# Mutating a nanobody against 5-formyltetrahydrofolate cyclo-ligase

The target was 5-formyltetrahydrofolate cyclo-ligase from Victivallales.

Target sequence: MNKKELRERFLALRRAISPERRRDADAAICRNIRRLPCWRDAEHVALYASDGEEPDLGELPGEPGKRFYFPRYNAEEKQYELVGVVDPAGELVRAKFGLLEPRPELPAAPAGILAQMLFLTPAVACDRRGVRLGRGGGFYDRLLAGENRAVAAIVYACQLTESLPREPHDRMVGFAVTEEDILTF

Starting nanobody, numbered sequentially along the chain: QVQLQESGGGLVQAGGSLRLSCAASGRPVSDFAVGWYRQAPGKERELVATILRNGSTDYADSVRGRFTIARDNAKNTVYLQMNSLNPEDTAVYYCNAGDPGGFDGPPEEYWGQGTQVTVSS

This is the structural model for those sequences.
């Protein structure tokens, strides 16, 4: 099965989760993220605003002692940047299609901070070796070039699989978190 | 290749109703966040309604309570039900389907050709 067929399959599996099960799973995922070996000492955490199908990590930005960063698309550079956000309710705004991104005037994180971040990244699927299947644009892998020590794929349990195809530019993640498990690779 | 085709526009009296359709081909409409935009002459295009992949909806303040966006996966179509129309709703209405990309790449975006809505007083 090629990556396109795998994406379609795993997106369909994720879409089938009922709203009630998603809510319970999202809470369990957040509890499991707090149990990651690297969570206690992480001062900088990159996460995402859920698109409505990805696990909702919205309770995490309230954690004391941590700085949180969200992706914002920079159309001029044609790439994503990470932007520090203190108050998601006031600093995330509706971009196209009502999806949330940091306000344009907020400064992007300095490049030196990227090396210190714990990255909580969405995925379409993750395998038992730490191969992450994304949506195929490759921007995430380029953003993490040279820095992949503390990356956790955040997925529902149905998005874990035994083996995924890996291409040379694909980054391996160090962890995966589901509502059922914490995996270290 | 994804294509979007709007229909359902036309001339209607103030206070009346119309239902716009955005029929998608090439991929399931449920793969996208779908937005309805409108553009009146001499004005910028504005977002009026959005439905996310999970079915969550949102509306511009100017149409909240009057317009309803809905998705029918079996017909691969998103609808905009427009009630209590007034002349200020006169515009070309465009359907937009997109995948925001997040960390996995740039947004993918598709536009329909638009359908004219004219509300007479």
């Amino acid at each position: 099965m090629n990556k396109k067929e795998l994406r379609e399959r795993f997106l369909a599996l994720r879409r089938a989760i009922s709203p009630e099960r998603r809510r319970d799973a999202d809470a369990a995922i957040c509890r499991n993220i707090r149990r990651l070996p690297c969570w206690r000492d992480a001062e900088h955490v990159a996460l995402y605003a859920s698109d409505g199908e990805e696990p909702d990590l919205g309770e995490l930005p309230g954690e004391p002692g941590k700085r949180f960063y969200f992706p914002r698309y920079n159309a001029e550079e044609k790439q994503y940047e990470l932007v520090g956000v203190v108050d998601p309710a006031g600093e995330l705004v509706r971009a196209k299609f009502g999806l949330l991104e940091p306000r344009p005037e907020l400064p992007a994180a300095p490049a030196g901070i990227l090396a210190q971040m714990l990255f909580l990244t969405p995925a379409v699927a993750c395998d038992r070796r730490g191969v992450r299947l994304g949506r195929g644009g490759g921007f995430y892998d380029r953003l993490l070039a040279g820095e992949n020590r503390a990356v956790a794929a955040i997925v529902y349990a149905c998005q874990l699989t035994e083996s995924l195809p890996r291409e040379p530019h694909d980054r391996m993640v160090g962890f995966a978190v589901t509502e059922e498990d914490i995996l270290t690779f | 290749q994804v294509q979007l085709q709007e229909s359902g526009g036309g001339l209607v009296q103030a206070g009346g109703s119309l239902r716009l359709s955005c029929a998608a081909s090439g991929r399931p409409v449920s793969d996208f966040a779908v937005g309805w935009y409108r553009q009146a002459p001499g004005k910028e295009r504005e977002l009026v309604a959005t439905i996310l992949r999970n079915g969550s909806t949102d509306y511009a303040d100017s149409v909240r309570g009057r317009f309803t966006i809905a998705r029918d996966n079996a017909k691969n179509t998103v609808y905009l039900q427009m009630n209590s129309l007034n002349p200020e709703d006169t515009a070309v209405y465009y359907c937009n389907a997109g995948d925001p990309g997040g960390f996995d790449g740039p947004p993918e975006e598709y536009w329909g050709q638009g359908t004219q809505v004219t509300v007479s007083s």

All structures and outcomes here are predictions from a structural model, plausible but never checked by experiment.

## Trial 1: proline 100 to leucine and proline 107 to phenylalanine

Both mutations replaced prolines in CDR3, the binder's third antigen-binding loop. The starting design had no reliable placement on the target, so neither proline had known contacts.

The pair was expected to make little difference, and the start remained the running best. The variant also lacked a dependable pose, leaving no contacts to interpret.

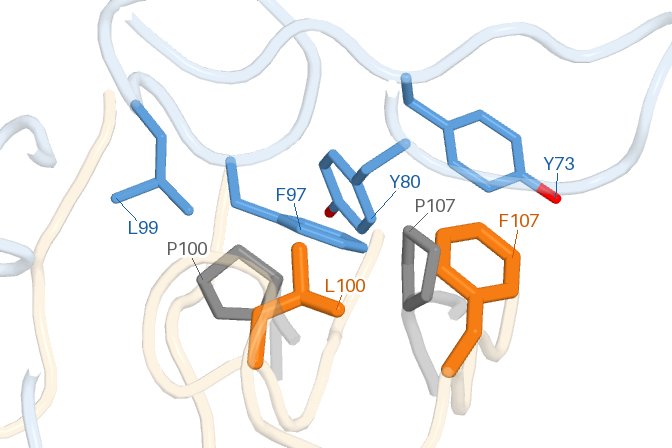
Proline 100 to leucine and proline 107 to phenylalanine, with old side chains gray, new ones orange, and target Tyr73, Tyr80, Phe97 and Leu99 blue. Here and below, any dashes link polar atoms that lie close in one sampled model; the text counts only contacts that most of the models share.

## Trial 2: serine 30 to aspartate

This mutation put a negative charge in CDR1, where the binder's Ser30 had no assignable partner.

By the score, the two designs were about level. The model still could not place the binder, and the aspartate was dropped.

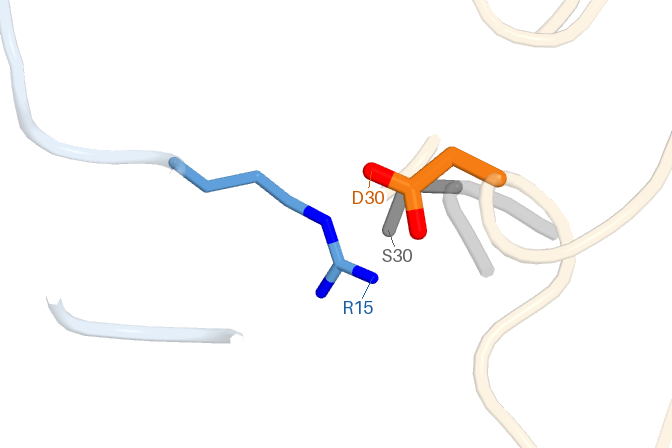
Serine 30 to aspartate, shown with target Arg15.

## Trial 3: glycine 102 to phenylalanine

An aromatic ring replaced a CDR3 glycine whose contacts were likewise unknown.

The variant was more likely to bind, by the model, and became the running best. A credible pose appeared, with Phe102 against the target's Tyr48, Glu54 and Pro122. The ring probably anchored the loop by burying surface that glycine could not reach.

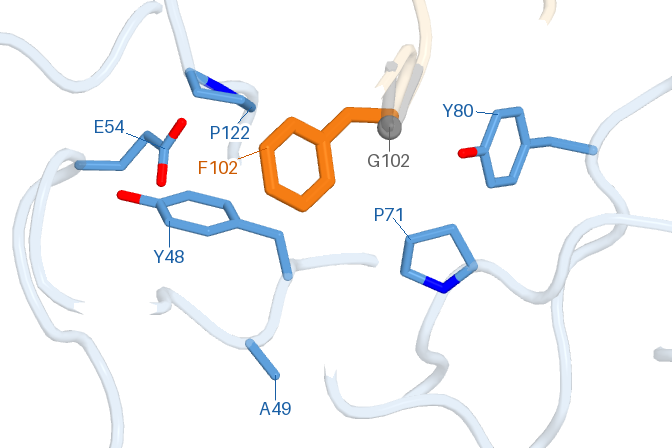
Glycine 102 to phenylalanine, among target Tyr48, Ala49, Glu54, Pro71, Tyr80 and Pro122.

## Trial 4: asparagine 96 to aspartate and proline 107 to valine

In CDR3, Asn96 only grazed the target's Phe97, while Pro107 rested on the target's Tyr73, Tyr80 and Phe97.

Together the mutations were expected to hurt, and neither was kept. Asp96 formed a salt bridge with target Lys96 and packed against Phe97, but Val107 retained only Tyr73. The binder's Arg53 also lost its salt bridge to target Glu54. These losses may have outweighed the gains, though neither mutation could be blamed individually.

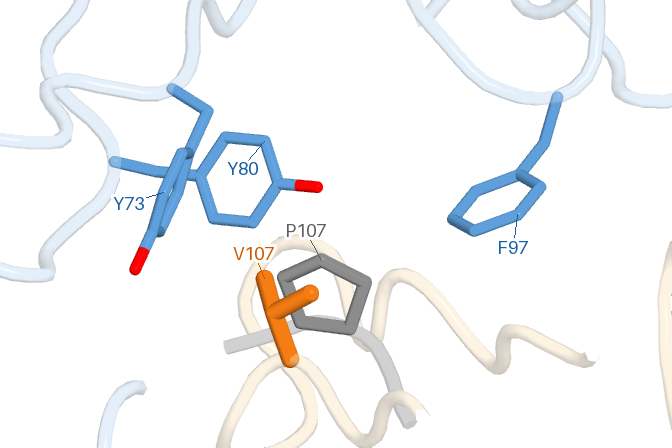
Proline 107 to valine, beside target Tyr73, Tyr80 and Phe97.

## Trial 5: glutamate 109 to tyrosine

The binder's Glu109, late in CDR3, made a salt bridge with target Lys96 and lay against target Phe97.

Tyrosine left the design far less likely to bind, by the model, and was discarded. No trustworthy pose remained. The large, rigid ring may have fitted poorly, with nothing gained to offset the missing charge pair.

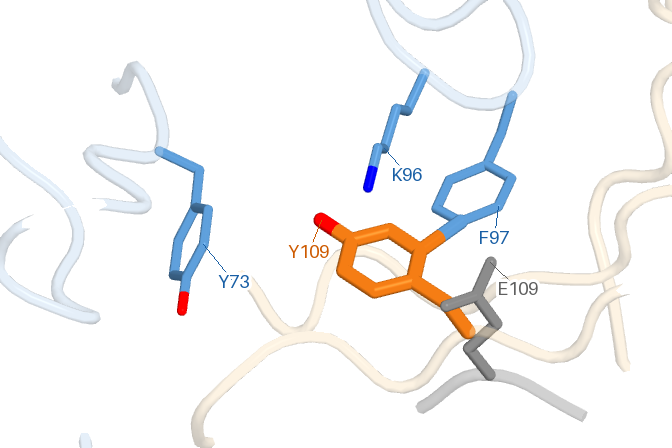
Glutamate 109 to tyrosine, near target Tyr73, Lys96 and Phe97.

## Trial 6: proline 106 to methionine

Pro106 of CDR3 leaned on the target's Tyr73.

The methionine variant was inferior by the score and was set aside. Its placement became uncertain. Because proline restricts the backbone, it may have held the loop in a shape that flexible methionine could not maintain.

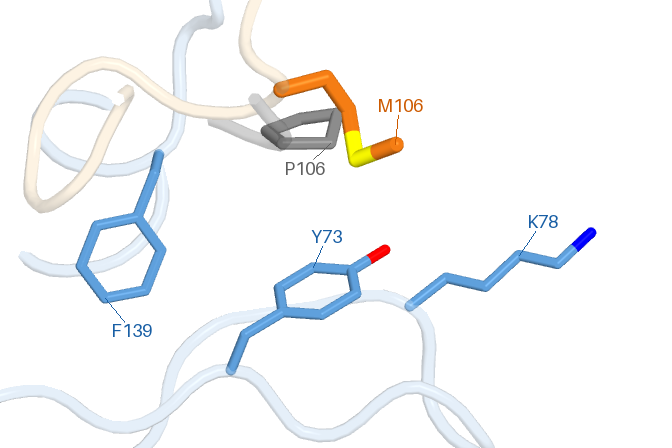
Proline 106 to methionine, with target Tyr73, Lys78 and Phe139.

## Trial 7: phenylalanine 103 to methionine

Phe103 of CDR3 sat in a largely hydrophobic pocket formed by the target's Leu47, Leu82, Thr121, Pro122 and Tyr140. Its backbone also hydrogen-bonded to that of Tyr140.

The swap was expected neither to help nor to hurt appreciably, so phenylalanine stayed. Met103 touched target Pro71, Tyr80, Leu82 and Tyr140, while the binder's Phe102 lost contact with target Pro122. The pocket apparently accepted either large nonpolar side chain.

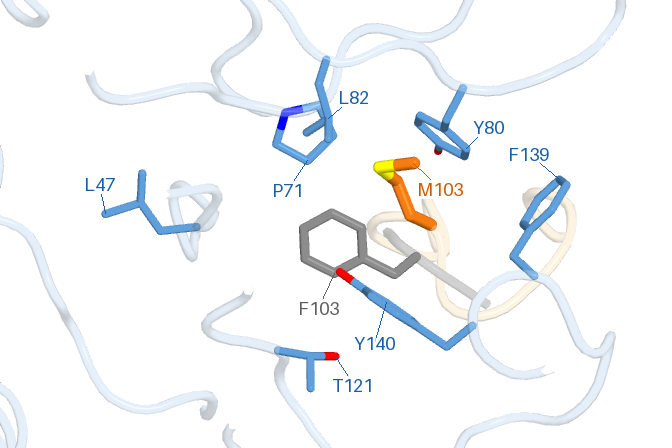
Phenylalanine 103 to methionine, amid target Leu47, Pro71, Tyr80, Leu82, Thr121, Phe139 and Tyr140.

## Trial 8: aspartate 58 to lysine and proline 106 to valine

Asp58 in CDR2 formed a salt bridge with the target's Arg94, and Pro106 in CDR3 touched the target's Tyr73.

This combination was far inferior by the score and was not carried forward. The model could no longer settle on a pose. Lysine may have repelled Arg94, and valine may have loosened the loop, but their effects could not be separated.

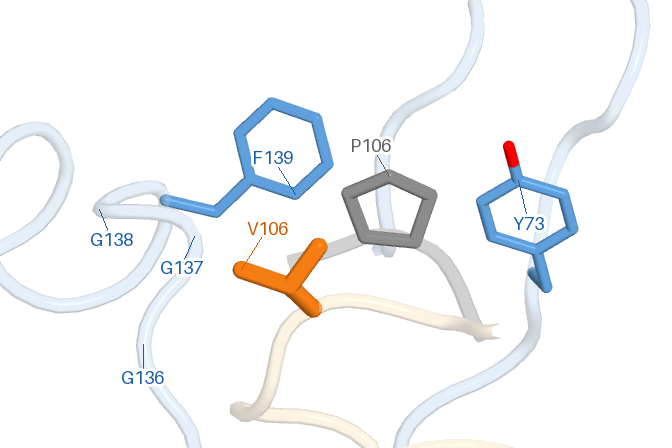
Proline 106 to valine, laid onto the earlier design's pose near target Tyr73, Gly136, Gly137, Gly138 and Phe139.

## Trial 9: leucine 52 to aspartate

In CDR2, Leu52 lay against the target's Asp51 and Gly98.

Aspartate was expected to hurt badly, and the running best stood. The variant had no reliable pose. Placing a carboxylate beside that of target Asp51 probably caused repulsion.

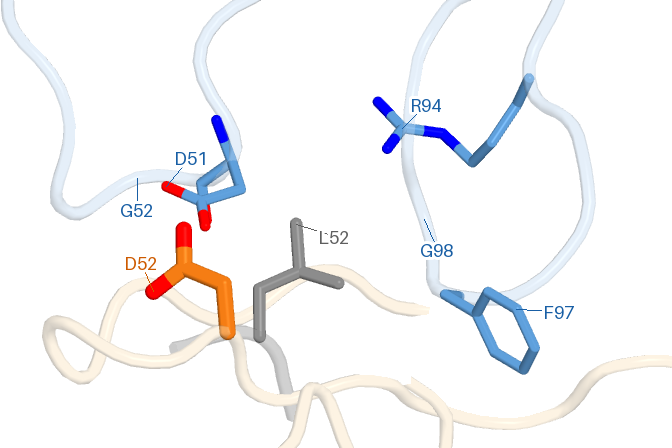
Leucine 52 to aspartate, facing target Asp51, Gly52, Arg94, Phe97 and Gly98.

## Trial 10: proline 107 to glutamate

This mutation charged the CDR3 position that nestled among the target's Tyr73, Tyr80 and Phe97.

By the model, the variant was less likely to bind, so proline was retained. Glu107 left the aromatic rings and paired with target Arg7. The binder's Asp31 lost its salt bridge to target Arg15, and its Arg53 switched from target Glu54 to Glu53. The new charge pair seemingly did not repay the lost packing and the shifted interface.

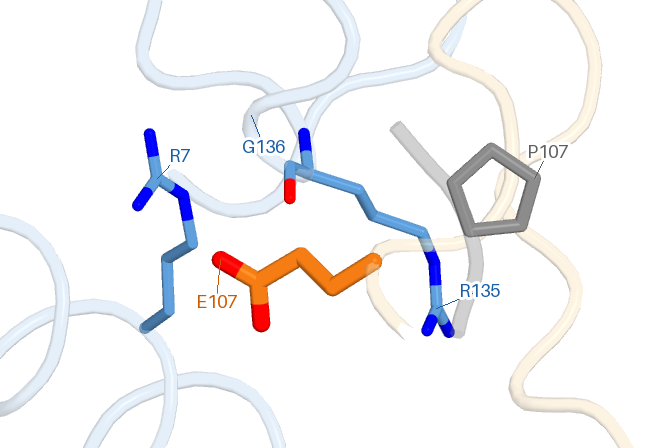
Proline 107 to glutamate, with the old binder laid onto the new pose near target Arg7, Arg135 and Gly136.

## Trial 11: arginine 53 to tyrosine and glycine 105 to glutamate

Arg53 in CDR2 made salt bridges with the target's Asp51 and Glu54 and touched its Glu53, though the target's positive Arg14 and Arg135 were also close. Gly105 in CDR3 just brushed target Tyr80, Gly137 and Phe139.

The double mutant was much inferior by the score and was abandoned. It could not be placed with confidence. Removing the positive charge from an acidic patch or crowding the glycine's position could each have been responsible.

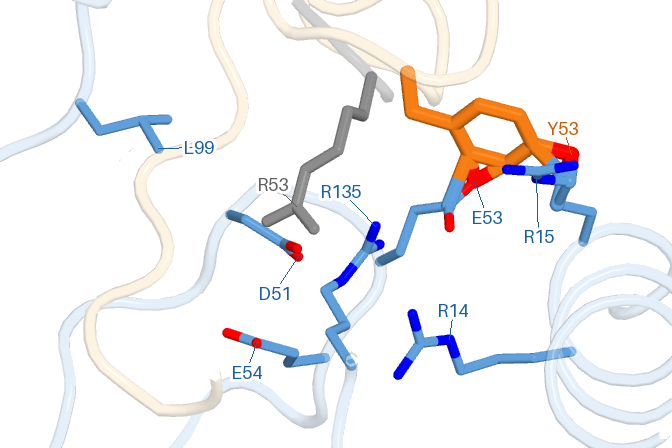
Arginine 53 to tyrosine, among target Arg14, Arg15, Asp51, Glu53, Glu54, Leu99 and Arg135.

## Trial 12: glycine 101 to leucine and glutamate 109 to isoleucine

Both positions lay in CDR3. The backbone of Gly101 hydrogen-bonded to target Tyr80, while Glu109 paired with target Lys96 and touched Phe97.

These mutations were expected to help, and both entered the running best. Leu101 packed against target Arg135, and Ile109 against target Tyr73 and Phe97. The binder's Pro100 took over the hydrogen bond to Tyr80, while its Asp58 and Pro106 lost their contacts with target Arg94 and Tyr73, respectively.

Added nonpolar packing was the likely benefit, although neither mutation was tested alone. The salt bridge to Lys96 was dispensable here, which suggested that tyrosine's shape had been part of the trouble in trial 5.

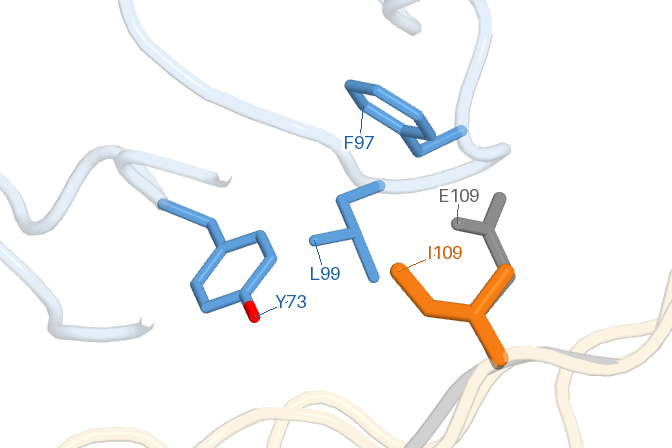
Glutamate 109 to isoleucine, with the old binder laid onto the new pose beside target Tyr73, Phe97 and Leu99.

## Trial 13: phenylalanine 102 to glycine

This mutation restored the original CDR3 glycine, removing a ring that now touched the target's Tyr48, Ala49, Glu54 and Pro122.

The reversion was inferior by the score, so Phe102 stayed. Gly102 only skimmed the target, and the binder's Phe103 shifted from target Leu47, Phe119 and Thr121 toward Tyr48, Tyr80 and Tyr140. The ring at 102 probably both filled space and positioned its neighbor.

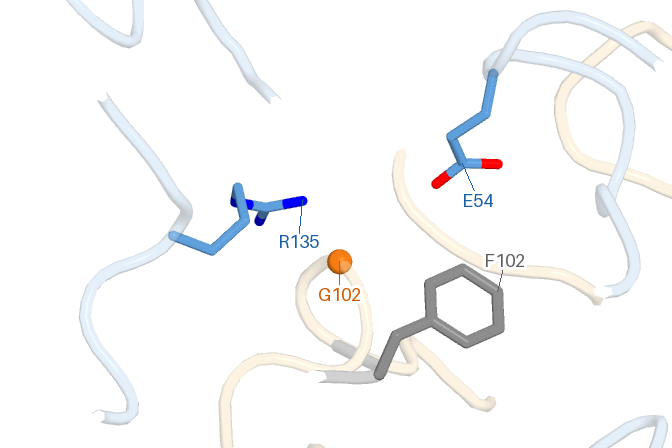
Phenylalanine 102 to glycine, with the old binder laid onto the new pose near target Glu54 and Arg135.

## Trial 14: glycine 105 to aspartate

Gly105 of CDR3 made only faint contact with the target's Tyr80 and Phe139.

With aspartate there, the design was much less likely to bind, by the model, and glycine was kept. No dependable pose survived. Such light contacts did not explain the loss, but the loop may have needed glycine's small size or backbone freedom. Glutamate could have caused the same problem in trial 11.

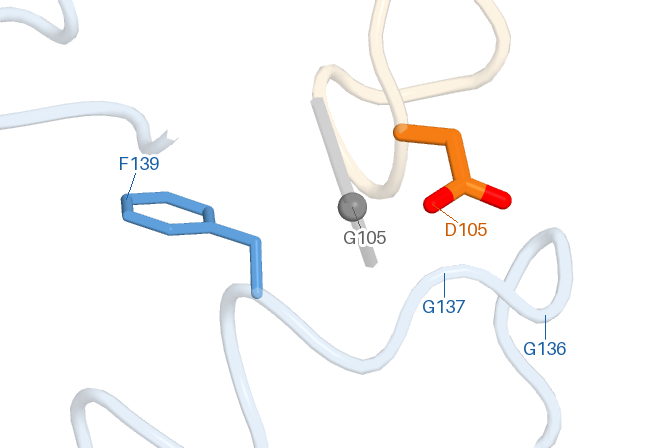
Glycine 105 to aspartate, close to target Gly136, Gly137 and Phe139.

## Trial 15: leucine 52 to serine

At this stage, Leu52 in CDR2 packed only against the target's Asp51.

Serine was superior by the score and joined the running best. It kept that contact and added a hydrogen bond to target Arg94. The binder's Asn54 gained a hydrogen bond to the Asp51 backbone, and its Arg53 moved away from target Arg14. A small, neutral hydroxyl probably suited this charged surface better than either leucine or aspartate.

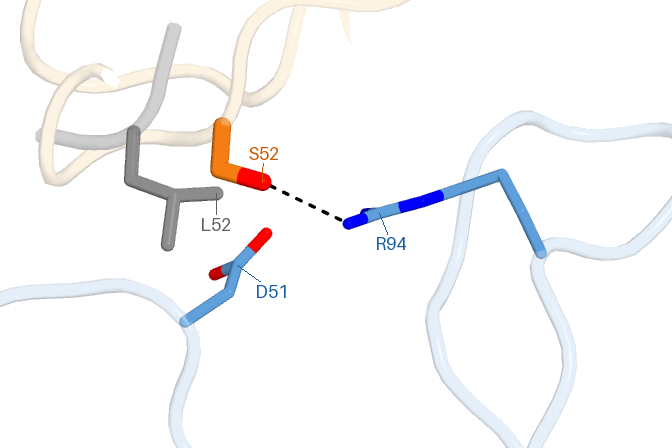
Leucine 52 to serine, with target Asp51 and Arg94.

## The final design

The best design overall came from trial 15 and combined leucine 52 to serine, glycine 101 to leucine, glycine 102 to phenylalanine and glutamate 109 to isoleucine. It was far more likely to bind than the start, by the model, and its predicted interface was confident.

Final sequence: QVQLQESGGGLVQAGGSLRLSCAASGRPVSDFAVGWYRQAPGKERELVATISRNGSTDYADSVRGRFTIARDNAKNTVYLQMNSLNPEDTAVYYCNAGDPLFFDGPPEIYWGQGTQVTVSS

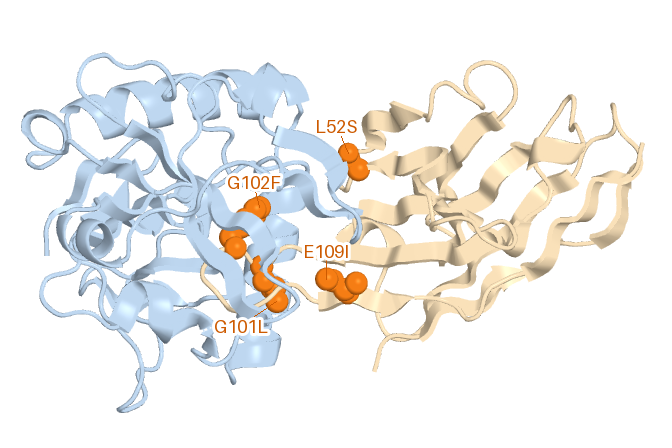
The final complex, with the target pale blue, the binder pale orange and side chains that differ from the start as orange spheres.

## What this target wants from a binder

The predictions favored a hydrophobic CDR3. Binder position 102 preferred phenylalanine to glycine against target Tyr48, Ala49 and Glu54. Position 103 accepted phenylalanine or methionine in the pocket around target Leu82 and Tyr140. Leu101 and Ile109 were favored as a pair, packing on target Arg135 and on Tyr73 and Phe97, respectively.

In CDR2, the model favored small, neutral Ser52 between target Asp51 and Arg94, with Arg53 pairing with target Asp51 and Glu54. The binder's Asp99 and Asp104 formed salt bridges with target Arg135 and Arg132, respectively, though neither was varied.

The predictions favored keeping the binder's Gly105, Pro106 and Pro107, and avoiding acidic side chains at binder positions 52, 105 and 107 and tyrosine at 109.